# Minibinder mutations against a Spirosoma transcriptional regulator

The target is a transcriptional regulator from Spirosoma, or possibly one domain of it.

Target sequence: MSYDPHDRFRAAVRQLCRLPDTASALDITQAFVEVRTEMHCLLDSVEDDDVVPYIPAGRLVEEICKTELVAYLEGDDSALWRLRNKVKQAAKLLP

Starting binder: SSRRKTLSEEEARRYREAMDRVLEELRAEGLDDLAELGEEIFRVAEAAFKAGEAGYADASYLNVIEIFRIALEKARQ

Predicted starting complex, target first:
């Protein structure tokens, strides 16, 4: 396991995006929890003076949580595709 | 560099209590499947705690509780 929080976050994103479309709600939700957890760990690892470039990625993960993930949990299976795309976008927003 | 946190047995117990309240409220709203999902995912955070991954476990506990609290709030709208 890498100690680098950037590598850990990117790995969590990759894991979520590799799950098949038929993956269970448990697998999808757990994979997203990992993404959000690794984002929090990454933000905690960055010095306060260096954190600003990370904020857009962090905010996008939070927005996904409140919108696409909740829609998915409520039974909107089409939200899964949007959730994965936006999680990839969050990874691209990292400095 | 990575940060490590210590997480006490008392803090882990408080997280379990907080989650149990969320799960109870989900069941009261008739969302039993969602509550069962939350319980299963919360157990992953507990396993991380038992494995000694304190910093990860702390973040995971908070995230699971918050996600299911958000879902509960949406259901009540």
């Amino acid at each position: 396991m890498s100690y680098d929080p950037h590598d850990r976050f990117r790995a969590a994103v990759r894991q979520l995006c590799r799950l098949p479309d038929t993956a269970s709600a448990l697998d999808i939700t757990q994979a997203f929890v990992e993404v959000r957890t690794e984002m929090h760990c990454l933000l905690d690892s960055v010095e306060d003076d260096d954190v600003v470039p990370y904020i857009p990625a962090g905010r996008l993960v939070e927005e996904i949580c409140k919108t696409e993930l909740v829609a998915y949990l409520e039974g909107d299976d089409s939200a899964l595709w949007r959730l994965r795309n936006k999680v990839k976008q969050a990874a691209k927003l990292l400095p | 560099s990575s940060r490590r946190k210590t997480l006490s047995e008392e803090e882990a117990r408080r997280y379990r209590e907080a989650m149990d309240r969320v799960l109870e409220e989900l069941r009261a709203e008739g969302l039993d499947d969602l509550a069962e999902l939350g319980e299963e995912i919360f157990r992953v955070a507990e396993a991380a705690f038992k494995a000694g991954e304190a910093g990860y476990a702390d973040a995971s506990y908070l995230n699971v509780i918050e996600i299911f609290r958000i879902a509960l709030e949406k259901a009540r709208q």

All structures and outcomes here are computed by a structure prediction model, not measured, and real binding may differ.

## E24R

Binder Glu24, in helix 1, has no steady contact with the target. With arginine there, the variant outperforms the starting design in silico and becomes the incumbent. Arg24 makes no steady contact either. Elsewhere, binder Ala59 settles against target His40, while binder Asn63 loses its hydrogen bond to that histidine. The benefit may be indirect, but the contacts do not explain it.

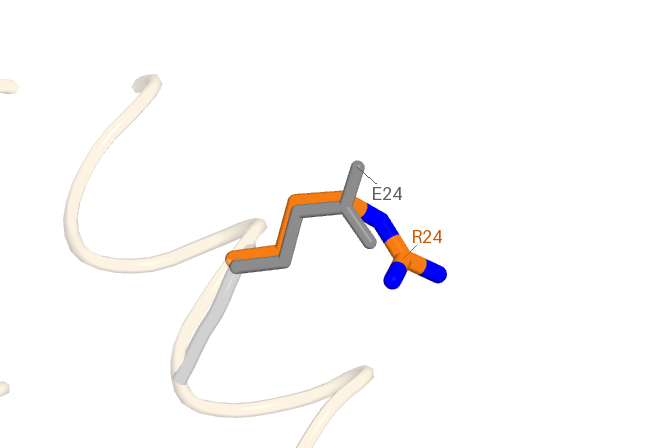
E24R, with no target residue near enough to draw; close-ups show old side chains in gray, new ones in orange and target residues in blue. These views use one predicted model apiece and draw its polar contacts as dashes; the text counts only contacts that most of the models share.

## N63T

In helix 3, binder Asn63 hydrogen-bonds to target Arg36 and Thr37 and packs against Arg36. The predicted effect of threonine is positive, and N63T is carried forward. Thr63 gives up the bond to Thr37, keeps both interactions with Arg36 and adds packing against target Val33. With a hydroxyl and a methyl group, threonine plausibly suits a site that is half polar and half hydrophobic.

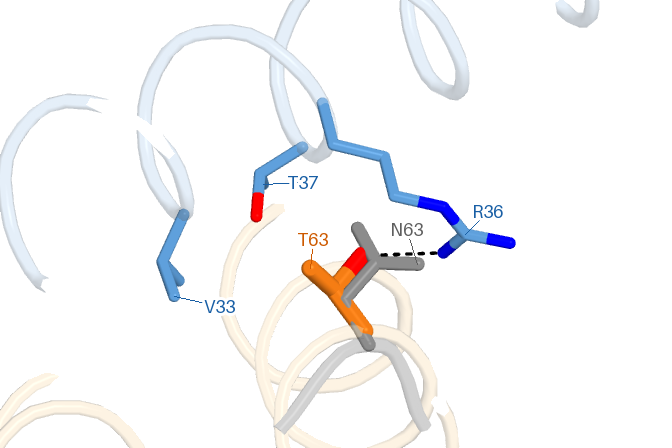
N63T with target Val33, Arg36 and Thr37.

## Y56F

Binder Tyr56, also in helix 3, hydrogen-bonds to target Glu34 and rests against Thr37 and Glu38. The phenylalanine variant underperforms the incumbent by a wide margin in silico. Its ring contacts all three residues but cannot form the hydrogen bond, and binder Ala59 and Ile67 lose target His40 and Phe32, respectively. Since only a hydroxyl is removed, that group probably helps hold the helix in register.

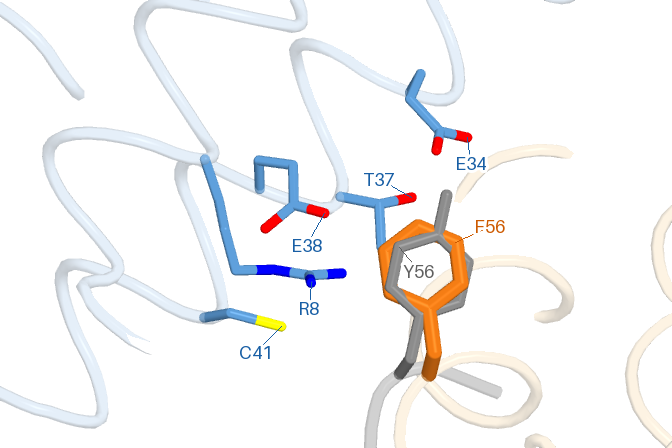
Y56F with target Arg8, Glu34, Thr37, Glu38 and Cys41.

## E40W

Binder Glu40 lies in helix 2, against target Leu26. Substituting tryptophan has a strongly negative predicted effect. Trp40 still packs on Leu26 and finds no additional partner. The contacts leave the loss unexplained, but a larger hydrophobic side chain is evidently no automatic gain beside a leucine.

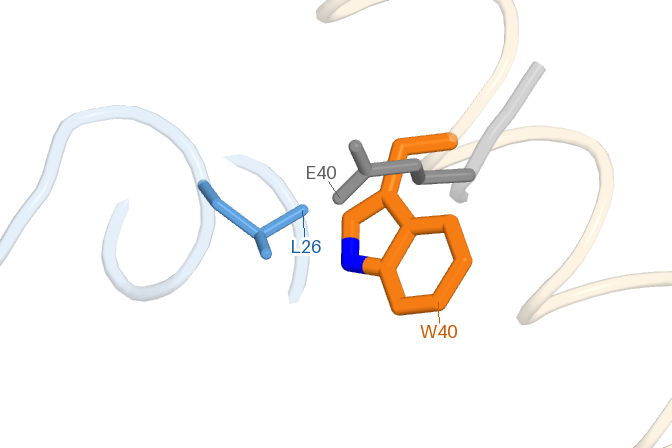
E40W beside target Leu26.

## R3Y + K74I

In the incumbent, binder loop residue Arg3 has no steady target contact, and Lys74 in helix 3 leans on target Val70. The double mutant underperforms in silico. Tyr3 grazes target Asp44 and Ile74 retains Val70. Binder Ser1 gains a hydrogen bond to the Asp44 backbone, while Ala59 loses target His40. Neither mutation can be singled out as the cause.

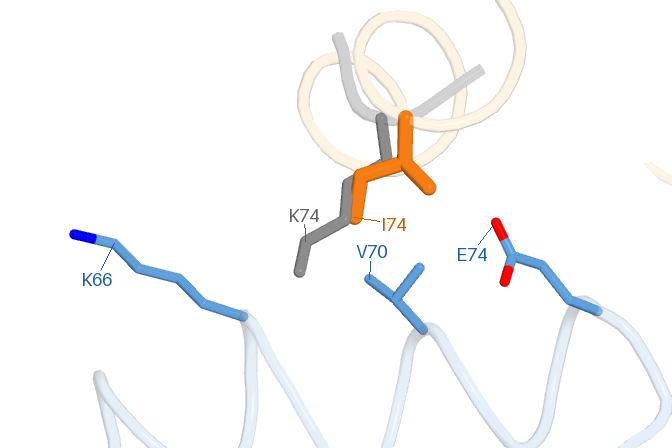
K74I with target Lys66, Val70 and Glu74.

## E66H + I67W

Binder Glu66, in helix 3, packs and forms a salt bridge with target Arg36, although it sits near the like-charged target Glu62. Its neighbor Ile67 fits against target Phe32, Cys65 and Leu69. Mutating both has a large negative predicted effect. The model cannot place this binder with confidence, so its contacts are unknown. Removing a negative charge and crowding a hydrophobic site are both plausible causes.

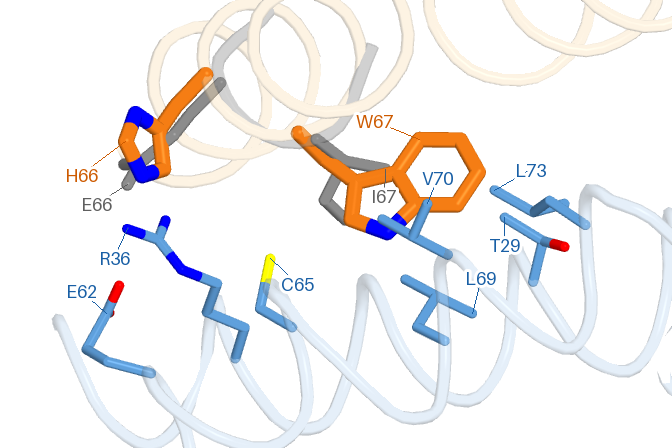
E66H + I67W overlaid on the earlier design's pose, with target residues including Arg36, Glu62, Cys65 and Leu69.

## E40D + Y56R

Binder Glu40 contacts target Leu26, while Tyr56 bonds to target Glu34 and lies along Thr37 and Glu38. The predicted effect of this pair is negative. The shorter Asp40 only skims Leu26. Arg56 forms salt bridges with Glu34 and Glu38 but approaches the positive target Arg8. Binder Ala59 and Ser60 gain contacts with Thr37, and Ile67 loses target Phe32. Repulsion or lost packing may outweigh the new bridges, though the two mutations cannot be separated.

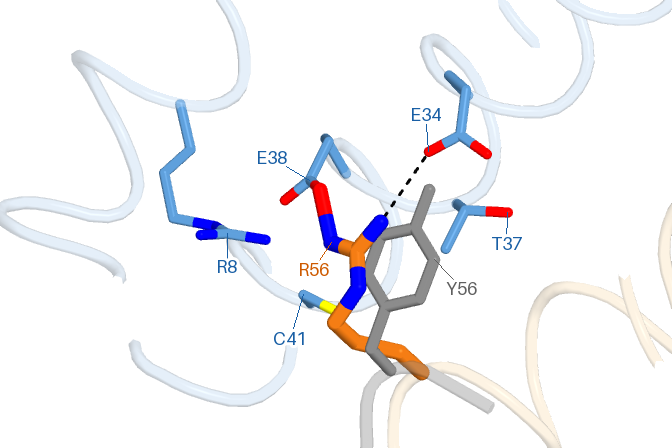
Y56R with target Arg8, Glu34, Thr37, Glu38 and Cys41.

## A71T

Binder Ala71, in helix 3, just brushes target Val70. With threonine, the variant performs about as well as the incumbent in silico, and the mutation is not kept. Thr71 lightly touches target Val70 and Leu73, and binder Ala59 picks up target Thr37. There seems to be room for a small side chain here, with little to gain from it.

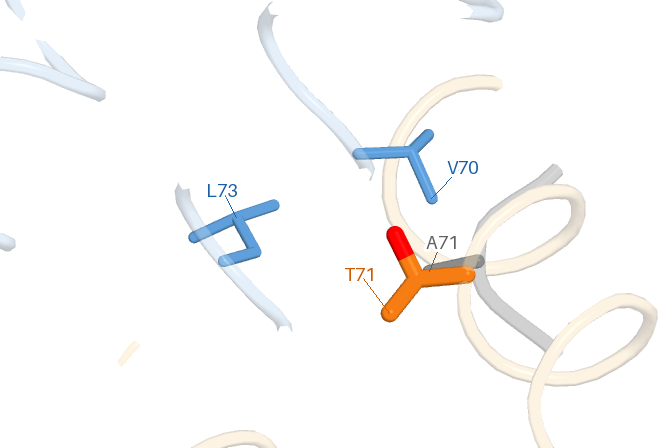
A71T with target Val70 and Leu73.

## Y56K

This variant puts lysine in place of binder Tyr56, the partner of target Glu34, Thr37 and Glu38. It underperforms heavily in silico. Lys56 forms a salt bridge with Glu34 but does not reproduce the ring's packing. Binder Ala59 shifts from target His40 to Thr37, while Glu40 and Ile67 lose target Leu26 and Phe32. Taken with Y56F, this suggests that the site needs both a ring and a hydrogen-bond donor.

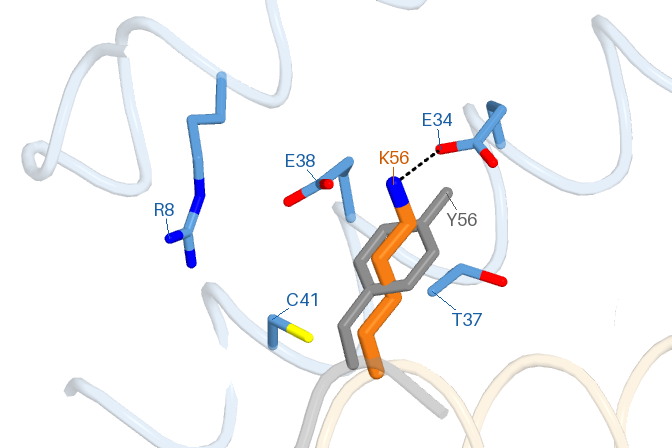
Y56K with target Arg8, Glu34, Thr37, Glu38 and Cys41.

## I41Y + I67M

Binder Ile41, in helix 2, packs against target Leu26 and Thr29, and Ile67 against target Phe32, Cys65 and Leu69. The predicted effect of replacing both is strongly negative. No reliable binding arrangement emerges. Changing two central hydrophobic residues may spoil the fit of both helices, but this variant cannot apportion the blame.

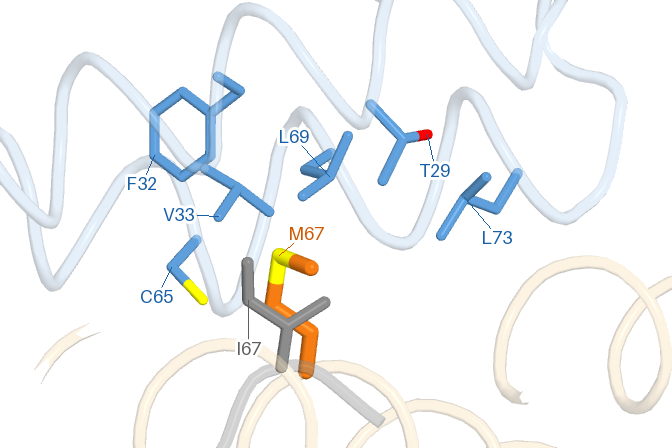
I67M with target residues including Phe32, Cys65 and Leu69.

## E40H

Histidine replaces binder Glu40, which rests on target Leu26. In silico, the variant greatly underperforms the incumbent. His40 makes only a glancing contact with Leu26, and binder Tyr56 loses its hydrogen bond to target Glu34. Both ring substitutions at this position fare poorly, so glutamate's flexibility or charge may matter more than its single contact suggests.

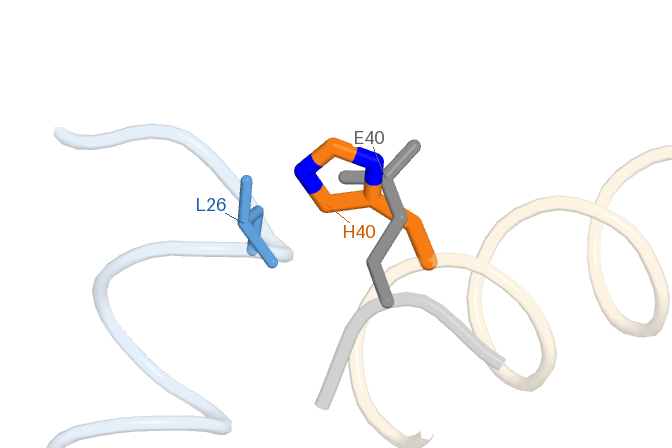
E40H beside target Leu26.

## L62Q + E66D

Binder Leu62, in helix 3, lightly touches target Arg36. Binder Glu66 forms a salt bridge with that arginine while lying close to target Glu62. This variant outperforms the incumbent in silico, and both mutations are carried forward. Gln62 brushes target Arg36 and His40. Asp66 keeps the bridge and packing with Arg36 without the close approach to Glu62, although binder Ile67 loses target Cys65. The shorter acid may ease repulsion, but the glutamine could also contribute.

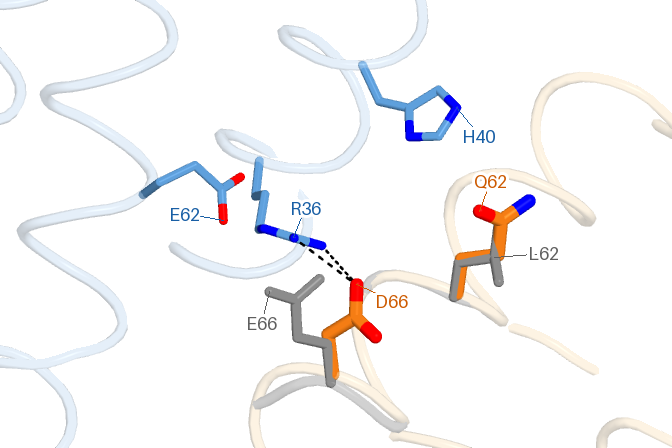
L62Q + E66D with target Arg36, His40 and Glu62.

## Y56H + Q62E

Binder Tyr56 engages target Glu34, Thr37 and Glu38, and Gln62 skims target Arg36 and His40. Together, the mutations have a sharply negative predicted effect. His56 contacts only target Cys41, and binder Glu62 grazes Arg36 without a salt bridge. Binder Ile67 trades target Phe32 for Cys65, Ile70 gains Val70, and helix 2 loses contacts with target Leu26 and Val33. Histidine may be too short to stand in for tyrosine, though the added charge could share responsibility.

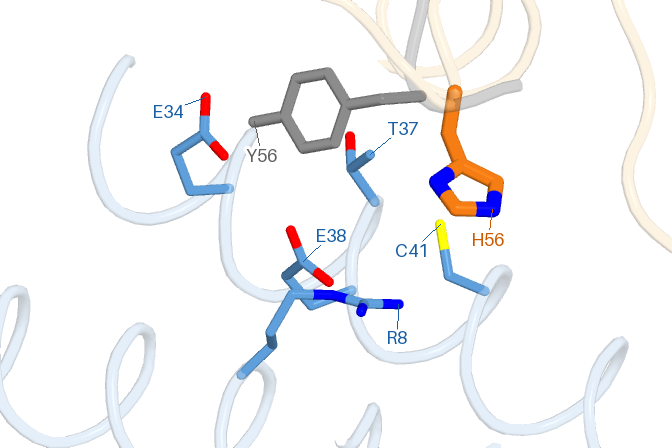
Y56H with target Arg8, Glu34, Thr37, Glu38 and Cys41.

## A71W

Binder Ala71, in marginal contact with target Val70, becomes tryptophan. The variant underperforms markedly in silico. Trp71 packs against target Val70 and Leu73, but binder Leu34 loses Leu73 and Val64 loses target Val33. Since threonine is tolerated, the likely problem is bulk, with the large ring displacing existing contacts.

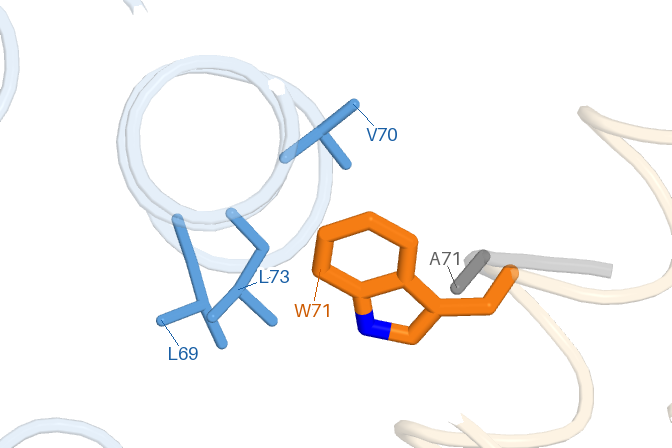
A71W with target Leu69, Val70 and Leu73.

## I41K

In the incumbent, binder Ile41 contacts target Leu26, Thr29, Gln30 and Val33. For lysine, the predicted effect is large and negative. Lys41 hydrogen-bonds and packs with Gln30 alone, while binder Val44 loses Gln30 and Tyr56 loses its packing on target Glu38. A polar bond appears to be a poor exchange for broad hydrophobic contact.

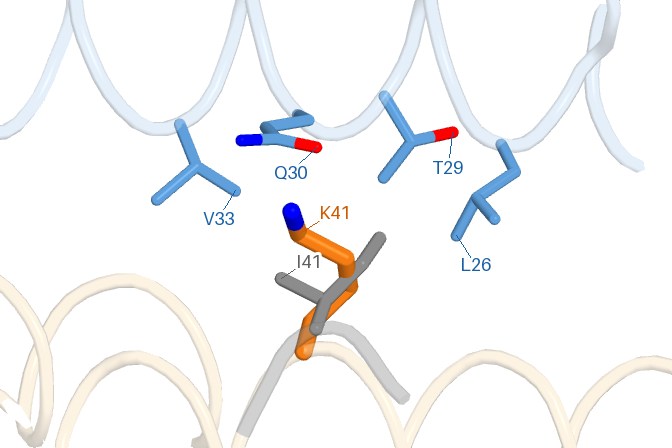
I41K with target Leu26, Thr29, Gln30 and Val33.

## I67M + I70Y

Binder Ile67 sits against target Phe32 and Leu69, and Ile70, a turn further along helix 3, against target Lys66. The variant underperforms in silico. Met67 adds target Val33 and Cys65, while Tyr70 hydrogen-bonds to target Glu62 and packs on Glu62, Cys65 and Lys66. The binder's N-terminal residues reach target Asp44 and Ser45, though Ile41 loses target Gln30. These mostly richer contacts do not explain the decline. Met67 is compatible with a defined pose here, which casts suspicion on Tyr41 in I41Y + I67M.

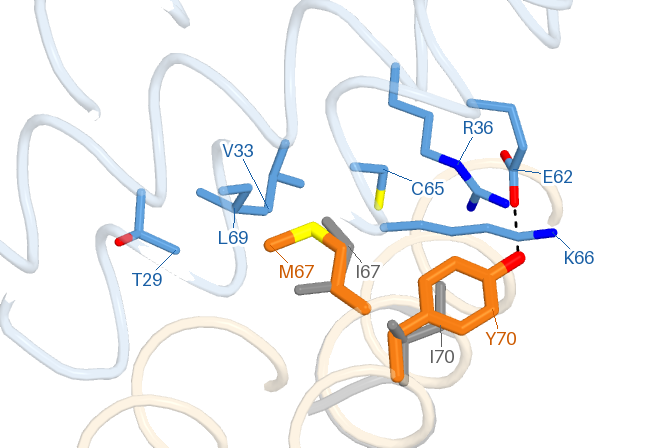
I67M + I70Y with target residues including Val33, Glu62, Cys65, Lys66 and Leu69.

## T63N

Binder Thr63 packs on target Val33 and Arg36 and hydrogen-bonds to Arg36. Restoring asparagine has a negative predicted effect. Asn63 bonds to target Thr37 and His40 instead and loses Val33. Binder Ile67 regains target Cys65, but Asp66 comes close to target Glu62. The result agrees with N63T and suggests that threonine's fit to Val33 and Arg36 is worth more than an extra hydrogen bond.

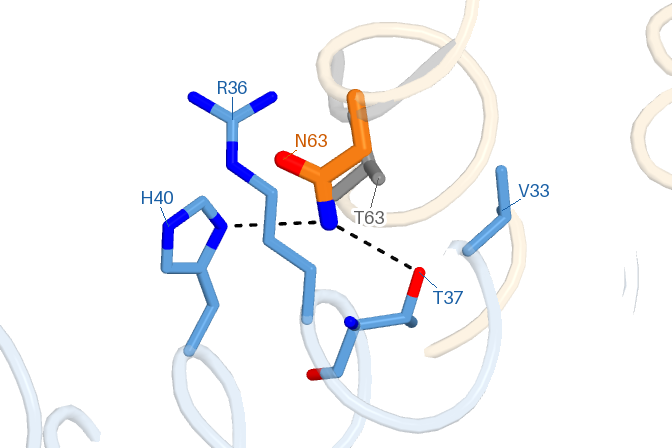
T63N with target Val33, Arg36, Thr37 and His40.

## I41S + Y56S

Binder Ile41 spans target Leu26, Thr29, Gln30 and Val33, while Tyr56 holds target Glu34, Thr37 and Glu38. With serine at both positions, the variant badly underperforms in silico. Ser41 makes only a backbone hydrogen bond with Gln30, and Ser56 grazes target Thr37 and Cys41. Helix 3 gains contacts with target Thr37, Val70 and Leu73 but loses Phe32, Val33 and His40. Serine is probably too small to fill either site, although neither mutation is tested alone.

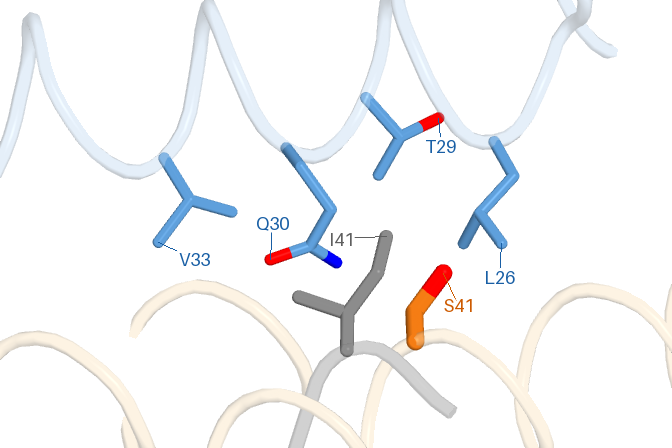
I41S with target Leu26, Thr29, Gln30 and Val33.

## The resulting design

The best design carries E24R + L62Q + N63T + E66D. It far outperforms the starting binder in silico, and its interface is predicted with confidence.

Final binder: SSRRKTLSEEEARRYREAMDRVLRELRAEGLDDLAELGEEIFRVAEAAFKAGEAGYADASYQTVIDIFRIALEKARQ

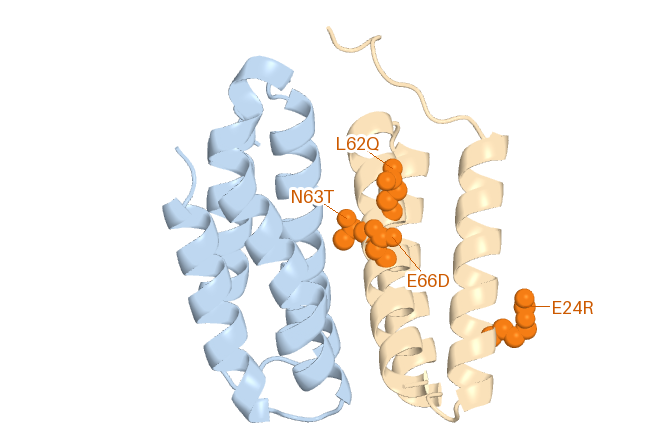
The final complex, with the target in pale blue, the binder in pale orange and side chains that differ from the start as orange spheres.

## What this target wants from a binder

The predictions favor a hydrophobic center supplied by helices 2 and 3. Binder Ile41 covers target Leu26, Thr29, Gln30 and Val33, and Ile67 meets target Phe32 and Leu69. Every variant that replaces either isoleucine fares worse, though position 67 is never changed alone. Binder Leu34, Leu37, Val44, Ala59 and Val64 add packing but are not tested by mutation.

Around this center, the model prefers closely fitted polar residues. Tyrosine at binder position 56 offers a ring for target Thr37 and Glu38 and a hydroxyl for Glu34. Threonine at 63 serves both target Val33 and Arg36. Aspartate at 66, introduced together with Gln62, pairs with Arg36 while staying clear of target Glu62. Glutamate remains the preferred residue at 40, and Arg24 is favored for reasons the interface does not reveal.

The predictions argue against rings at binder position 40, bulk at 71, polar side chains at 41 and replacing Tyr56 with a positive charge. Added contacts or salt bridges are not enough to improve the predicted outcome, particularly when they come at the cost of existing packing.